The site on this DUF1488 domain-containing protein, from an Alphaproteobacteria bacterium, poses a problem of mixed chemistry. Its strands present leucine and tryptophan alongside an arginine, while its loops mix glycines, prolines and threonines with charged groups. A binder has to cover the nonpolar surface without stranding the polar atoms around it.

Target sequence: MPLTGTGGIGLPNDRRRAIGFWMTNKTRPIEPVRVFVTYEALWQLDPTHPQDVPAAIGIFDANRTKIEAAASKKFDAEGHDEGTYDGRSILIVRSQDIP

The starting design, a helical minibinder of 80 residues: MTLRELFEEVYRGAPNAPQKRAAKEVYRLRKVELREYSAQNPEDPERNERIIMKNFLALVGTVFKLLREARERDRARGRN

Modelled complex:
């Protein structure tokens, strides 16, 4: 089932090298999914290929709808990734997941 | 206002058991997130809490909307 965005602020997570945010599961609304979109995936969206976290944040904010659509499509096709975040399922969005 | 005070207001205002349970779960996720984010960003704890409070409202609002819509669909289907 597809995920939907929440409109919250994406949070850089340097240990994971990714920006983390929640998406809701439409059929299980009290079981949100923690999405991490990697810095590498974000940097690849910019043709200058920056390598700094402020750029990753800016790229995330500018492309959020596309990133959330990719996350929802990946979740629908493959389900969640291994591991948990605060007891909730994780989904990792990488370069290959974003068209 | 603090994240706990915001949660308490939302919990008190939630009209039914599913929404109260959802508020508690979203709050649990935000407490841990606040701790993790604050460890990474120690310089401005008040700003960190404001960011997490915004994210609490965003997530709980979306969850409440979906729960409300499901309930409304069930009631509409039950009407004859």
């Amino acid at each position: 089932m597809p995920l939907t965005g929440t409109g919250g602020i994406g949070l850089p997570n340097d240990r994971r090298r990714a920006i983390g945010f929640w998406m809701t599961n439409k059929t299980r609304p009290i079981e949100p999914v923690r999405v991490f979109v990697t810095y590498e995936a974000l940097w690849q969206l910019d043709p200058t290929h920056p390598q700094d976290v402020p750029a990753a944040i800016g790229i995330f904010d500018a492309n959020r709808t596309k990133i959330e659509a990719a996350a929802s499509k990946k979740f629908d096709a493959e389900g969640h990734d291994e591991g948990t975040y605060d007891g909730r399922s994780i989904l990792i969005v990488r370069s290959q997941d974003i068209p | 206002m603090t994240l706990r005070e915001l949660f308490e207001e939302v919990y008190r205002g939630a009209p039914n058991a599913p929404q109260k349970r959802a508020a508690k779960e979203v709050y649990r996720l935000r407490k841990v997130e606040l701790r993790e984010y604050s460890a990474q960003n120690p310089e401005d704890p008040e700003r960190n809490e404001r960011i997490i409070m915004k994210n609490f409202l965003a997530l709980v609002g979306t969850v409440f909307k979906l729960l409300r819509e499901a309930r409304e669909r069930d009631r509409a289907r039950g009407r004859n």

All structures and binding effects described here are computed, and none has been measured. Each candidate mutates the baseline, meaning the best binder so far, and is ranked against it.

The first candidate, Asn55Phe, replaces a helix 3 asparagine that lies against target Gly8 and Ile9 and hydrogen-bonds to the Ile9 backbone. It ranks far worse. The binder cannot be placed with confidence, possibly because a bulky ring does not fit so close to the target's main chain.

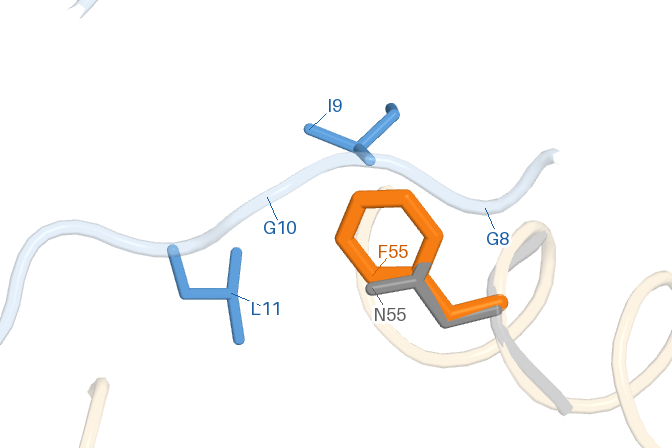
Asn55Phe overlaid on the baseline pose near target Gly8 and Ile9, with the old side chain gray, the new one orange and target residues blue. Dashes in these pictures mark polar contacts in a single prediction; some don't hold up in repeat predictions, and the text doesn't count them.

Asn55Leu changes the same asparagine beside target Gly8 and Ile9. The predicted effect is neutral, and the baseline stays. Leucine touches both residues without the hydrogen bond, and the binder shifts, its Arg30 now bonding to the backbone of target Thr6. The original bond thus seems dispensable when a similarly sized side chain allows compensating contacts.

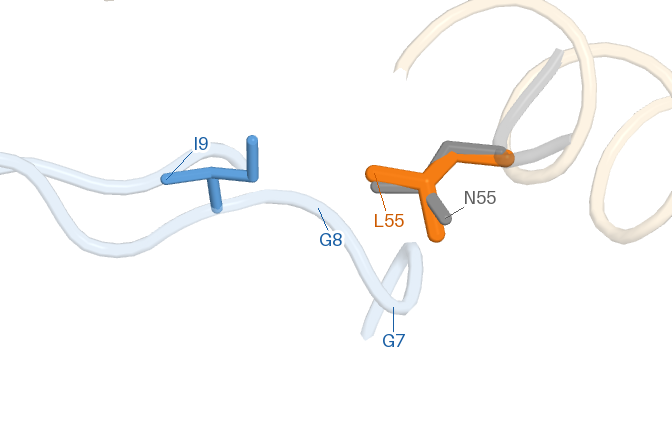
Asn55Leu near target Gly7, Gly8 and Ile9, with the old binder overlaid on the new pose.

Glu33Gln neutralizes a helix 2 glutamate that rests on target Leu11 and forms a salt bridge with target Arg34. This ranks far worse, and no reliable binding geometry emerges. Since glutamine nearly preserves the shape, the missing negative charge is the likely cause.

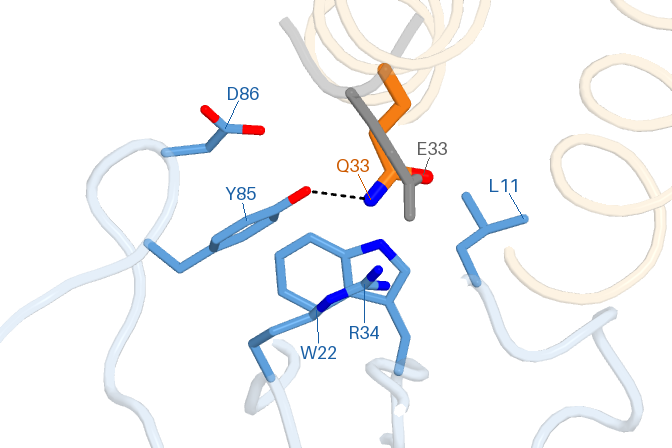
Glu33Gln with target Leu11, Trp22 and Arg34.

In Glu36Ile+Leu67Ile, the old glutamate hydrogen-bonds to target Asn13 and Tyr85, and the old leucine covers target Pro29. The predicted effect is strongly negative. Binder Ile36 touches Tyr85 but makes neither bond, Ile67 only grazes the proline, and binder Gln40 loses target Asp14. Either mutation could be responsible.

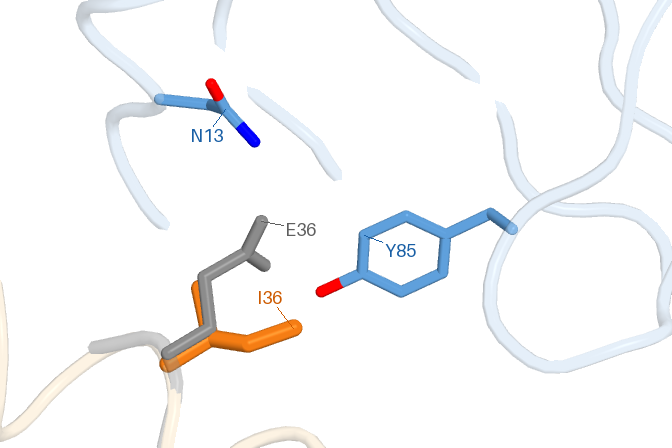
Glu36Ile with target Asn13 and Tyr85.

Leu59Ile alters a helix 3 leucine seated against target Thr6, Trp22 and Pro32. The candidate ranks worse. Isoleucine misses Pro32, and binder Thr62 loses target Thr24. Hydrophobicity hardly changes, so branching nearer the backbone probably suits this patch less well.

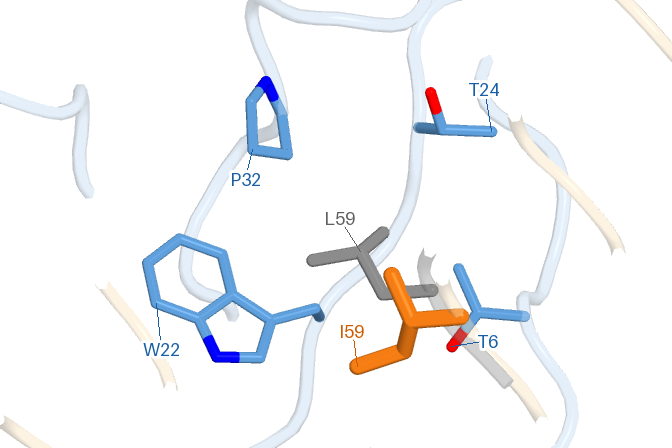
Leu59Ile among target Thr6, Trp22, Thr24 and Pro32.

Ala22Leu enlarges a helix 2 residue that just brushes target Ile30. Its predicted effect is negative. Leucine does pack against Ile30, but among other rearrangements binder Leu29 leaves target Pro32. The added contact may come at the expense of existing packing.

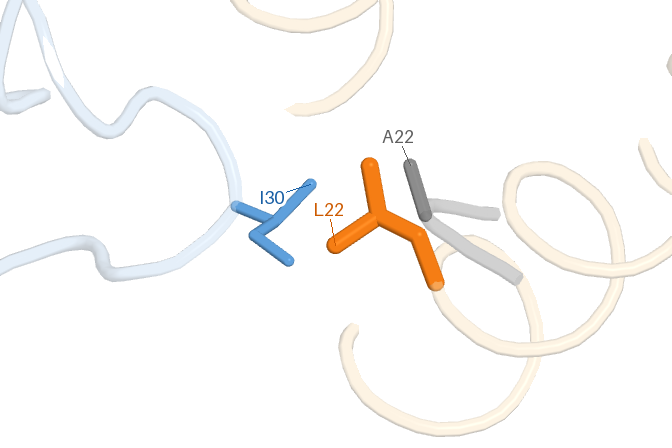
Ala22Leu beside target Ile30.

Glu25Leu+Arg28Leu replaces a glutamate paired with target Arg88 and an arginine that bonds to the backbone of target Asp86 while sitting near the like-charged Arg88. The pair ranks worse. Binder Leu25 finds target Ile30 and Leu28 scarcely reaches Asp86, while contacts elsewhere with target Pro32 and Asn13 lapse. Relieving the repulsion apparently does not repay the lost interactions.

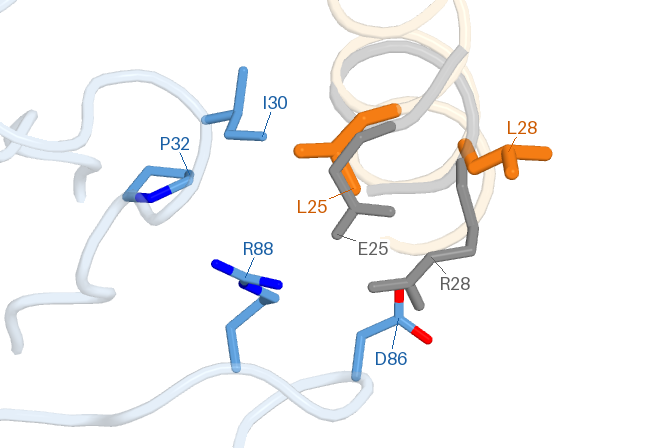
Glu25Leu+Arg28Leu with target Ile30, Pro32, Asp86 and Arg88.

Tyr37His exchanges the helix 2 ring that lies on target Leu11. It ranks far better and becomes the baseline. Histidine keeps that contact, binder Val32 gains target Tyr85, and binder Ala58 takes over from Leu59 against target Thr6. A smaller ring may let the helices settle more comfortably, though these modest changes do not fully explain so large a gain.

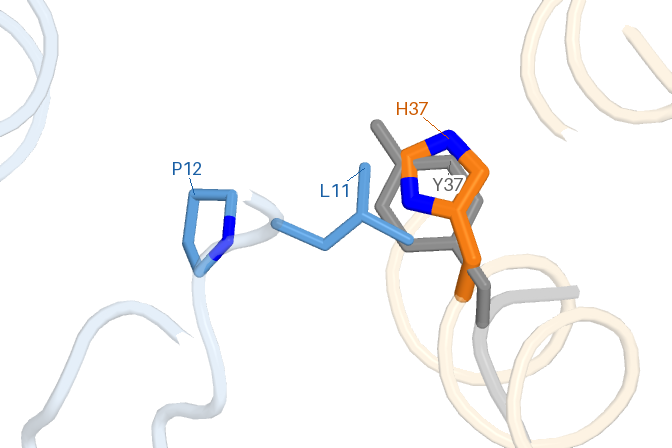
Tyr37His beside target Leu11 and Pro12.

Gln40Pro+Leu66Ile changes a glutamine hydrogen-bonded to target Pro12 and Asp14, and a leucine resting on target Lys26 and Pro29. The predicted effect is strongly negative, with no dependable placement of the binder. Proline cannot make those bonds and may distort helix 2, but the isoleucine could also contribute.

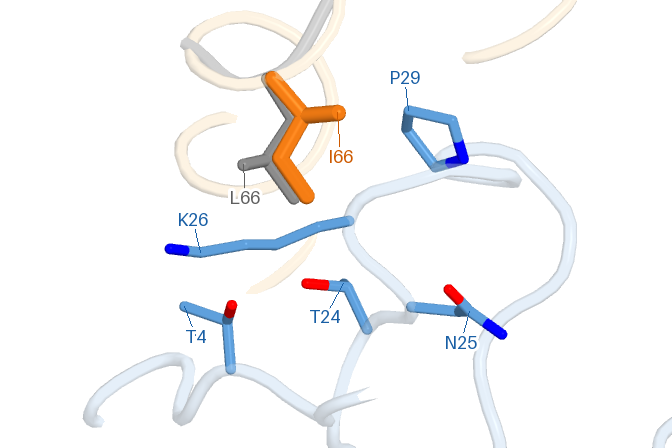
Leu66Ile overlaid on the baseline pose near target Thr24, Lys26 and Pro29.

Arg4Lys falls in helix 1, at a position with no stable target contact. It ranks worse. Lysine also stays clear of the target, while binder Ala58 loses target Thr6 and binder Glu25 packs against target Arg88. These contacts offer no clear explanation.

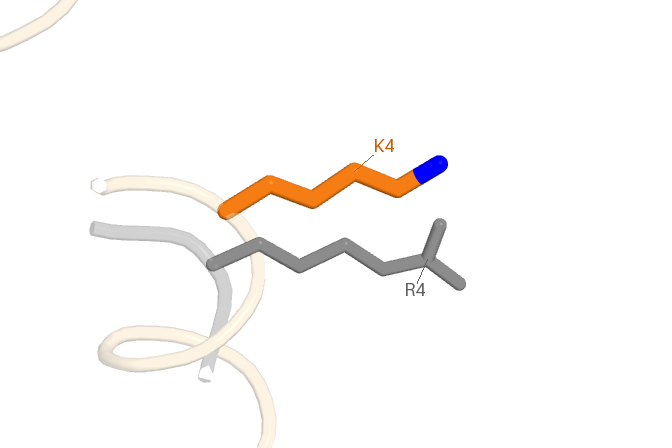
Arg4Lys, with no target residue near enough to draw.

Glu33Ser+Asn55Ile replaces the glutamate paired with target Arg34 and the asparagine bonded to the backbone of target Ile9. It ranks far worse, and the modelled complex is uncertain. Loss of the acid would fit the Glu33Gln result, although isoleucine's share cannot be separated.

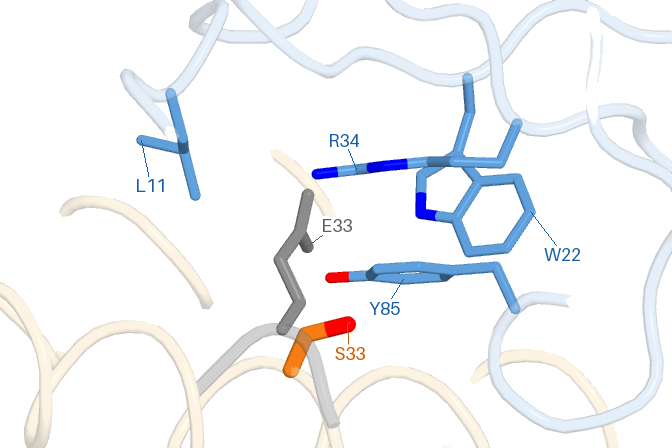
Glu33Ser overlaid on the baseline pose near target Leu11, Trp22 and Arg34.

Ala70Glu adds an acid on helix 3, where alanine makes no persistent contact with the target. The predicted effect is negative. Glutamate finds no partner either, and the unchanged interface leaves the result unexplained.

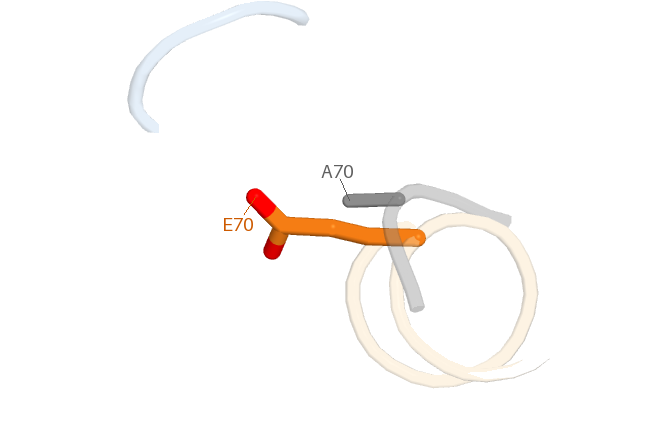
Ala70Glu, with no target residue near enough to draw.

Leu66Asp puts a charge in place of the leucine covering target Lys26 and Pro29. This candidate ranks far worse. Aspartate hydrogen-bonds to target Thr24 but gives up the leucine's packing, and binder Glu36 loses its bond to target Asn13. The proline ring and lysine's hydrocarbon stem probably favor a nonpolar neighbor.

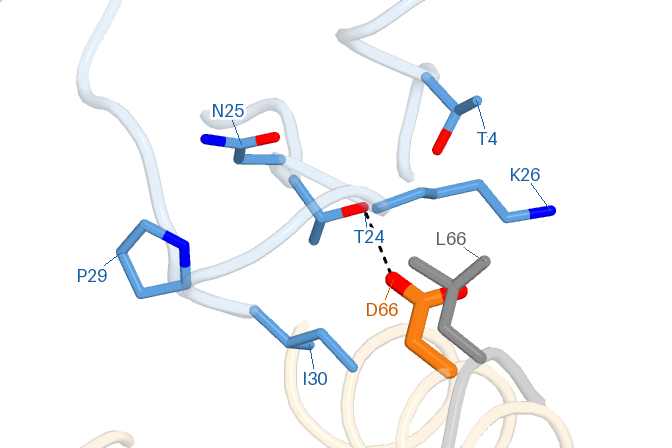
Leu66Asp with target Thr24, Lys26 and Pro29.

Thr62Phe sets a ring where a helix 3 threonine touches target Thr6 and Thr24. The predicted effect is strongly negative. Phenylalanine keeps both and reaches target Thr4, but binder Leu59 loses target Pro32 and binder Leu29 loses target Arg88. The extra bulk may lever neighboring residues out of place.

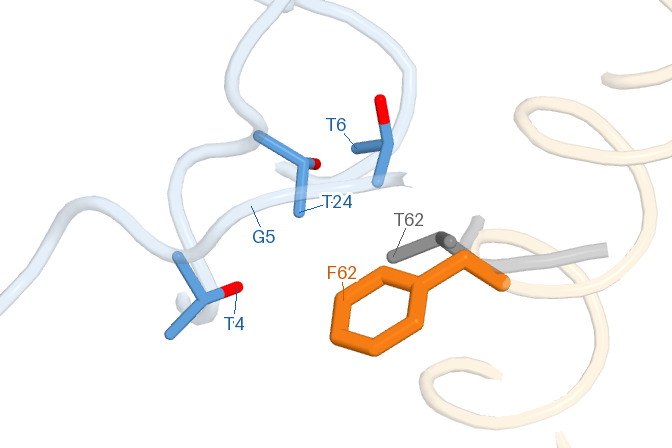
Thr62Phe among target Thr4, Thr6 and Thr24.

Arg30Leu+Ala70Glu changes two binder residues that lack steady target contacts in the baseline. It ranks better, and both mutations are carried forward. Binder Leu30 lightly touches target Trp22, binder Glu33 gains a hydrogen bond to that tryptophan, and binder Ile51 reaches target Leu11. Since Ala70Glu alone ranks worse, Arg30Leu probably supplies the benefit, alone or in combination, perhaps by removing a positive charge from the vicinity of target Arg34.

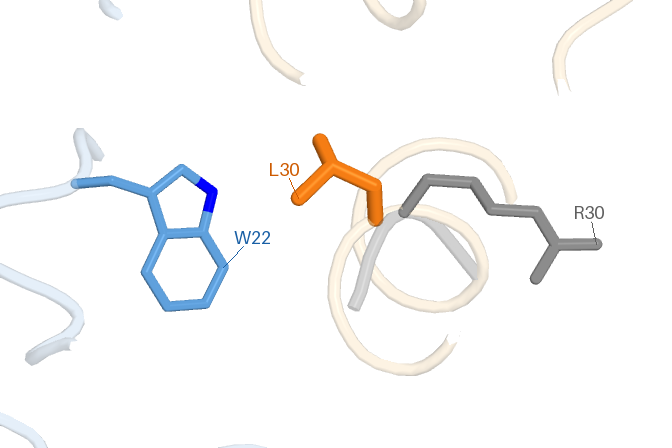
Arg30Leu beside target Trp22.

Glu36Gly removes a side chain that now packs against and hydrogen-bonds to target Tyr85. The ranking is essentially unchanged, and the baseline stays. Glycine makes no lasting contact, so this interaction seems to contribute little. The earlier Glu36Ile+Leu67Ile result may instead reflect either isoleucine, or the bond to target Asn13 that this baseline already lacks.

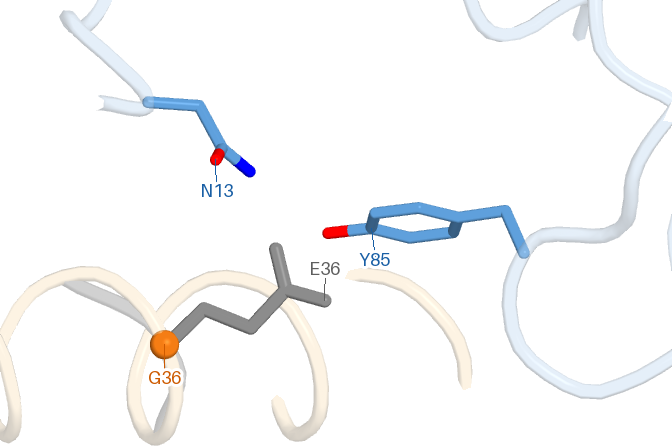
Glu36Gly with target Asn13 and Tyr85.

In Gly61Arg+Thr62Ala, the glycine has no regular target partner and the threonine touches target Thr24. The predicted effect is neutral, and neither mutation is kept. Arg61 stays unengaged, while Ala62 meets target Thr6 instead. A small residue appears acceptable where phenylalanine is not.

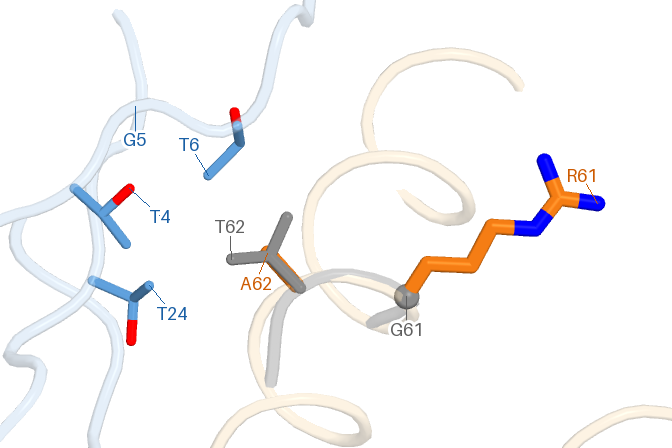
Gly61Arg+Thr62Ala near target Thr4, Thr6 and Thr24.

Arg21His+Leu29Ala changes an arginine without steady target contact and a leucine spanning target Trp22, Pro32 and Arg88. It ranks about level with the baseline and is not adopted. Ala29 retains only Trp22. Binder Glu25 and Arg28 lose their salt bridges, but binder Arg35 forms one with target Asp86, which may compensate.

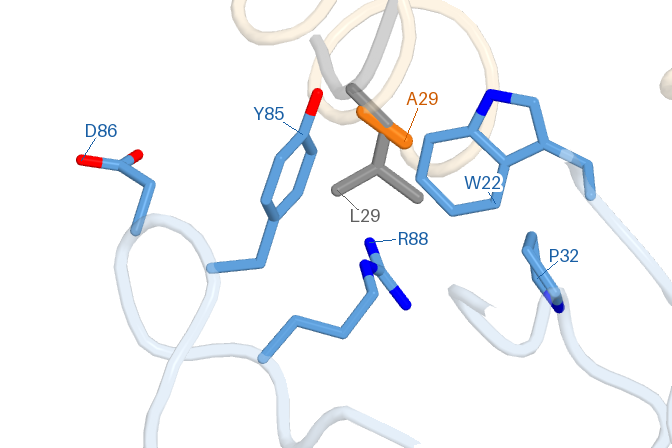
Leu29Ala with target Trp22, Pro32, Asp86 and Arg88.

The best design overall carries Arg30Leu+Tyr37His+Ala70Glu. It ranks far better than the start and has a confidently predicted interface.

Final sequence: MTLRELFEEVYRGAPNAPQKRAAKEVYRLLKVELREHSAQNPEDPERNERIIMKNFLALVGTVFKLLREERERDRARGRN

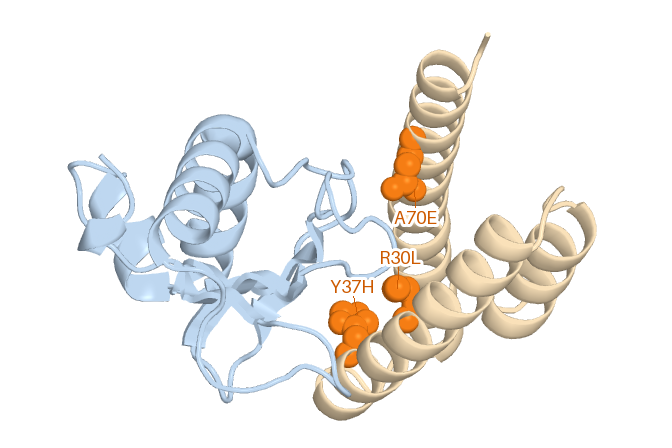
The final complex, with the target pale blue, the binder pale orange and the side chains of Arg30Leu+Tyr37His+Ala70Glu as orange spheres.

The predictions favor an interface carried by helices 2 and 3. On helix 2, the clearest preference is an acid at binder position 33, facing target Arg34 and Trp22. Histidine is favored over tyrosine at 37, against target Leu11, and leucine probably over arginine at 30. Binder Glu25, Arg28 and Gln40 supply polar contacts worth retaining, though the evidence comes only from paired mutations. Positions 29 and 36 appear to tolerate smaller residues.

On helix 3, the predictions favor leucine at 59 over target Trp22 and Pro32, leucine at 66 against target Lys26 and Pro29, asparagine or leucine at 55, and a small residue at 62. They disfavor phenylalanine at 55 or 62, leucine at 22, aspartate at 66 and a neutral residue at 33. Even swapping an interface leucine for isoleucine deserves caution, as does any new contact that displaces existing packing.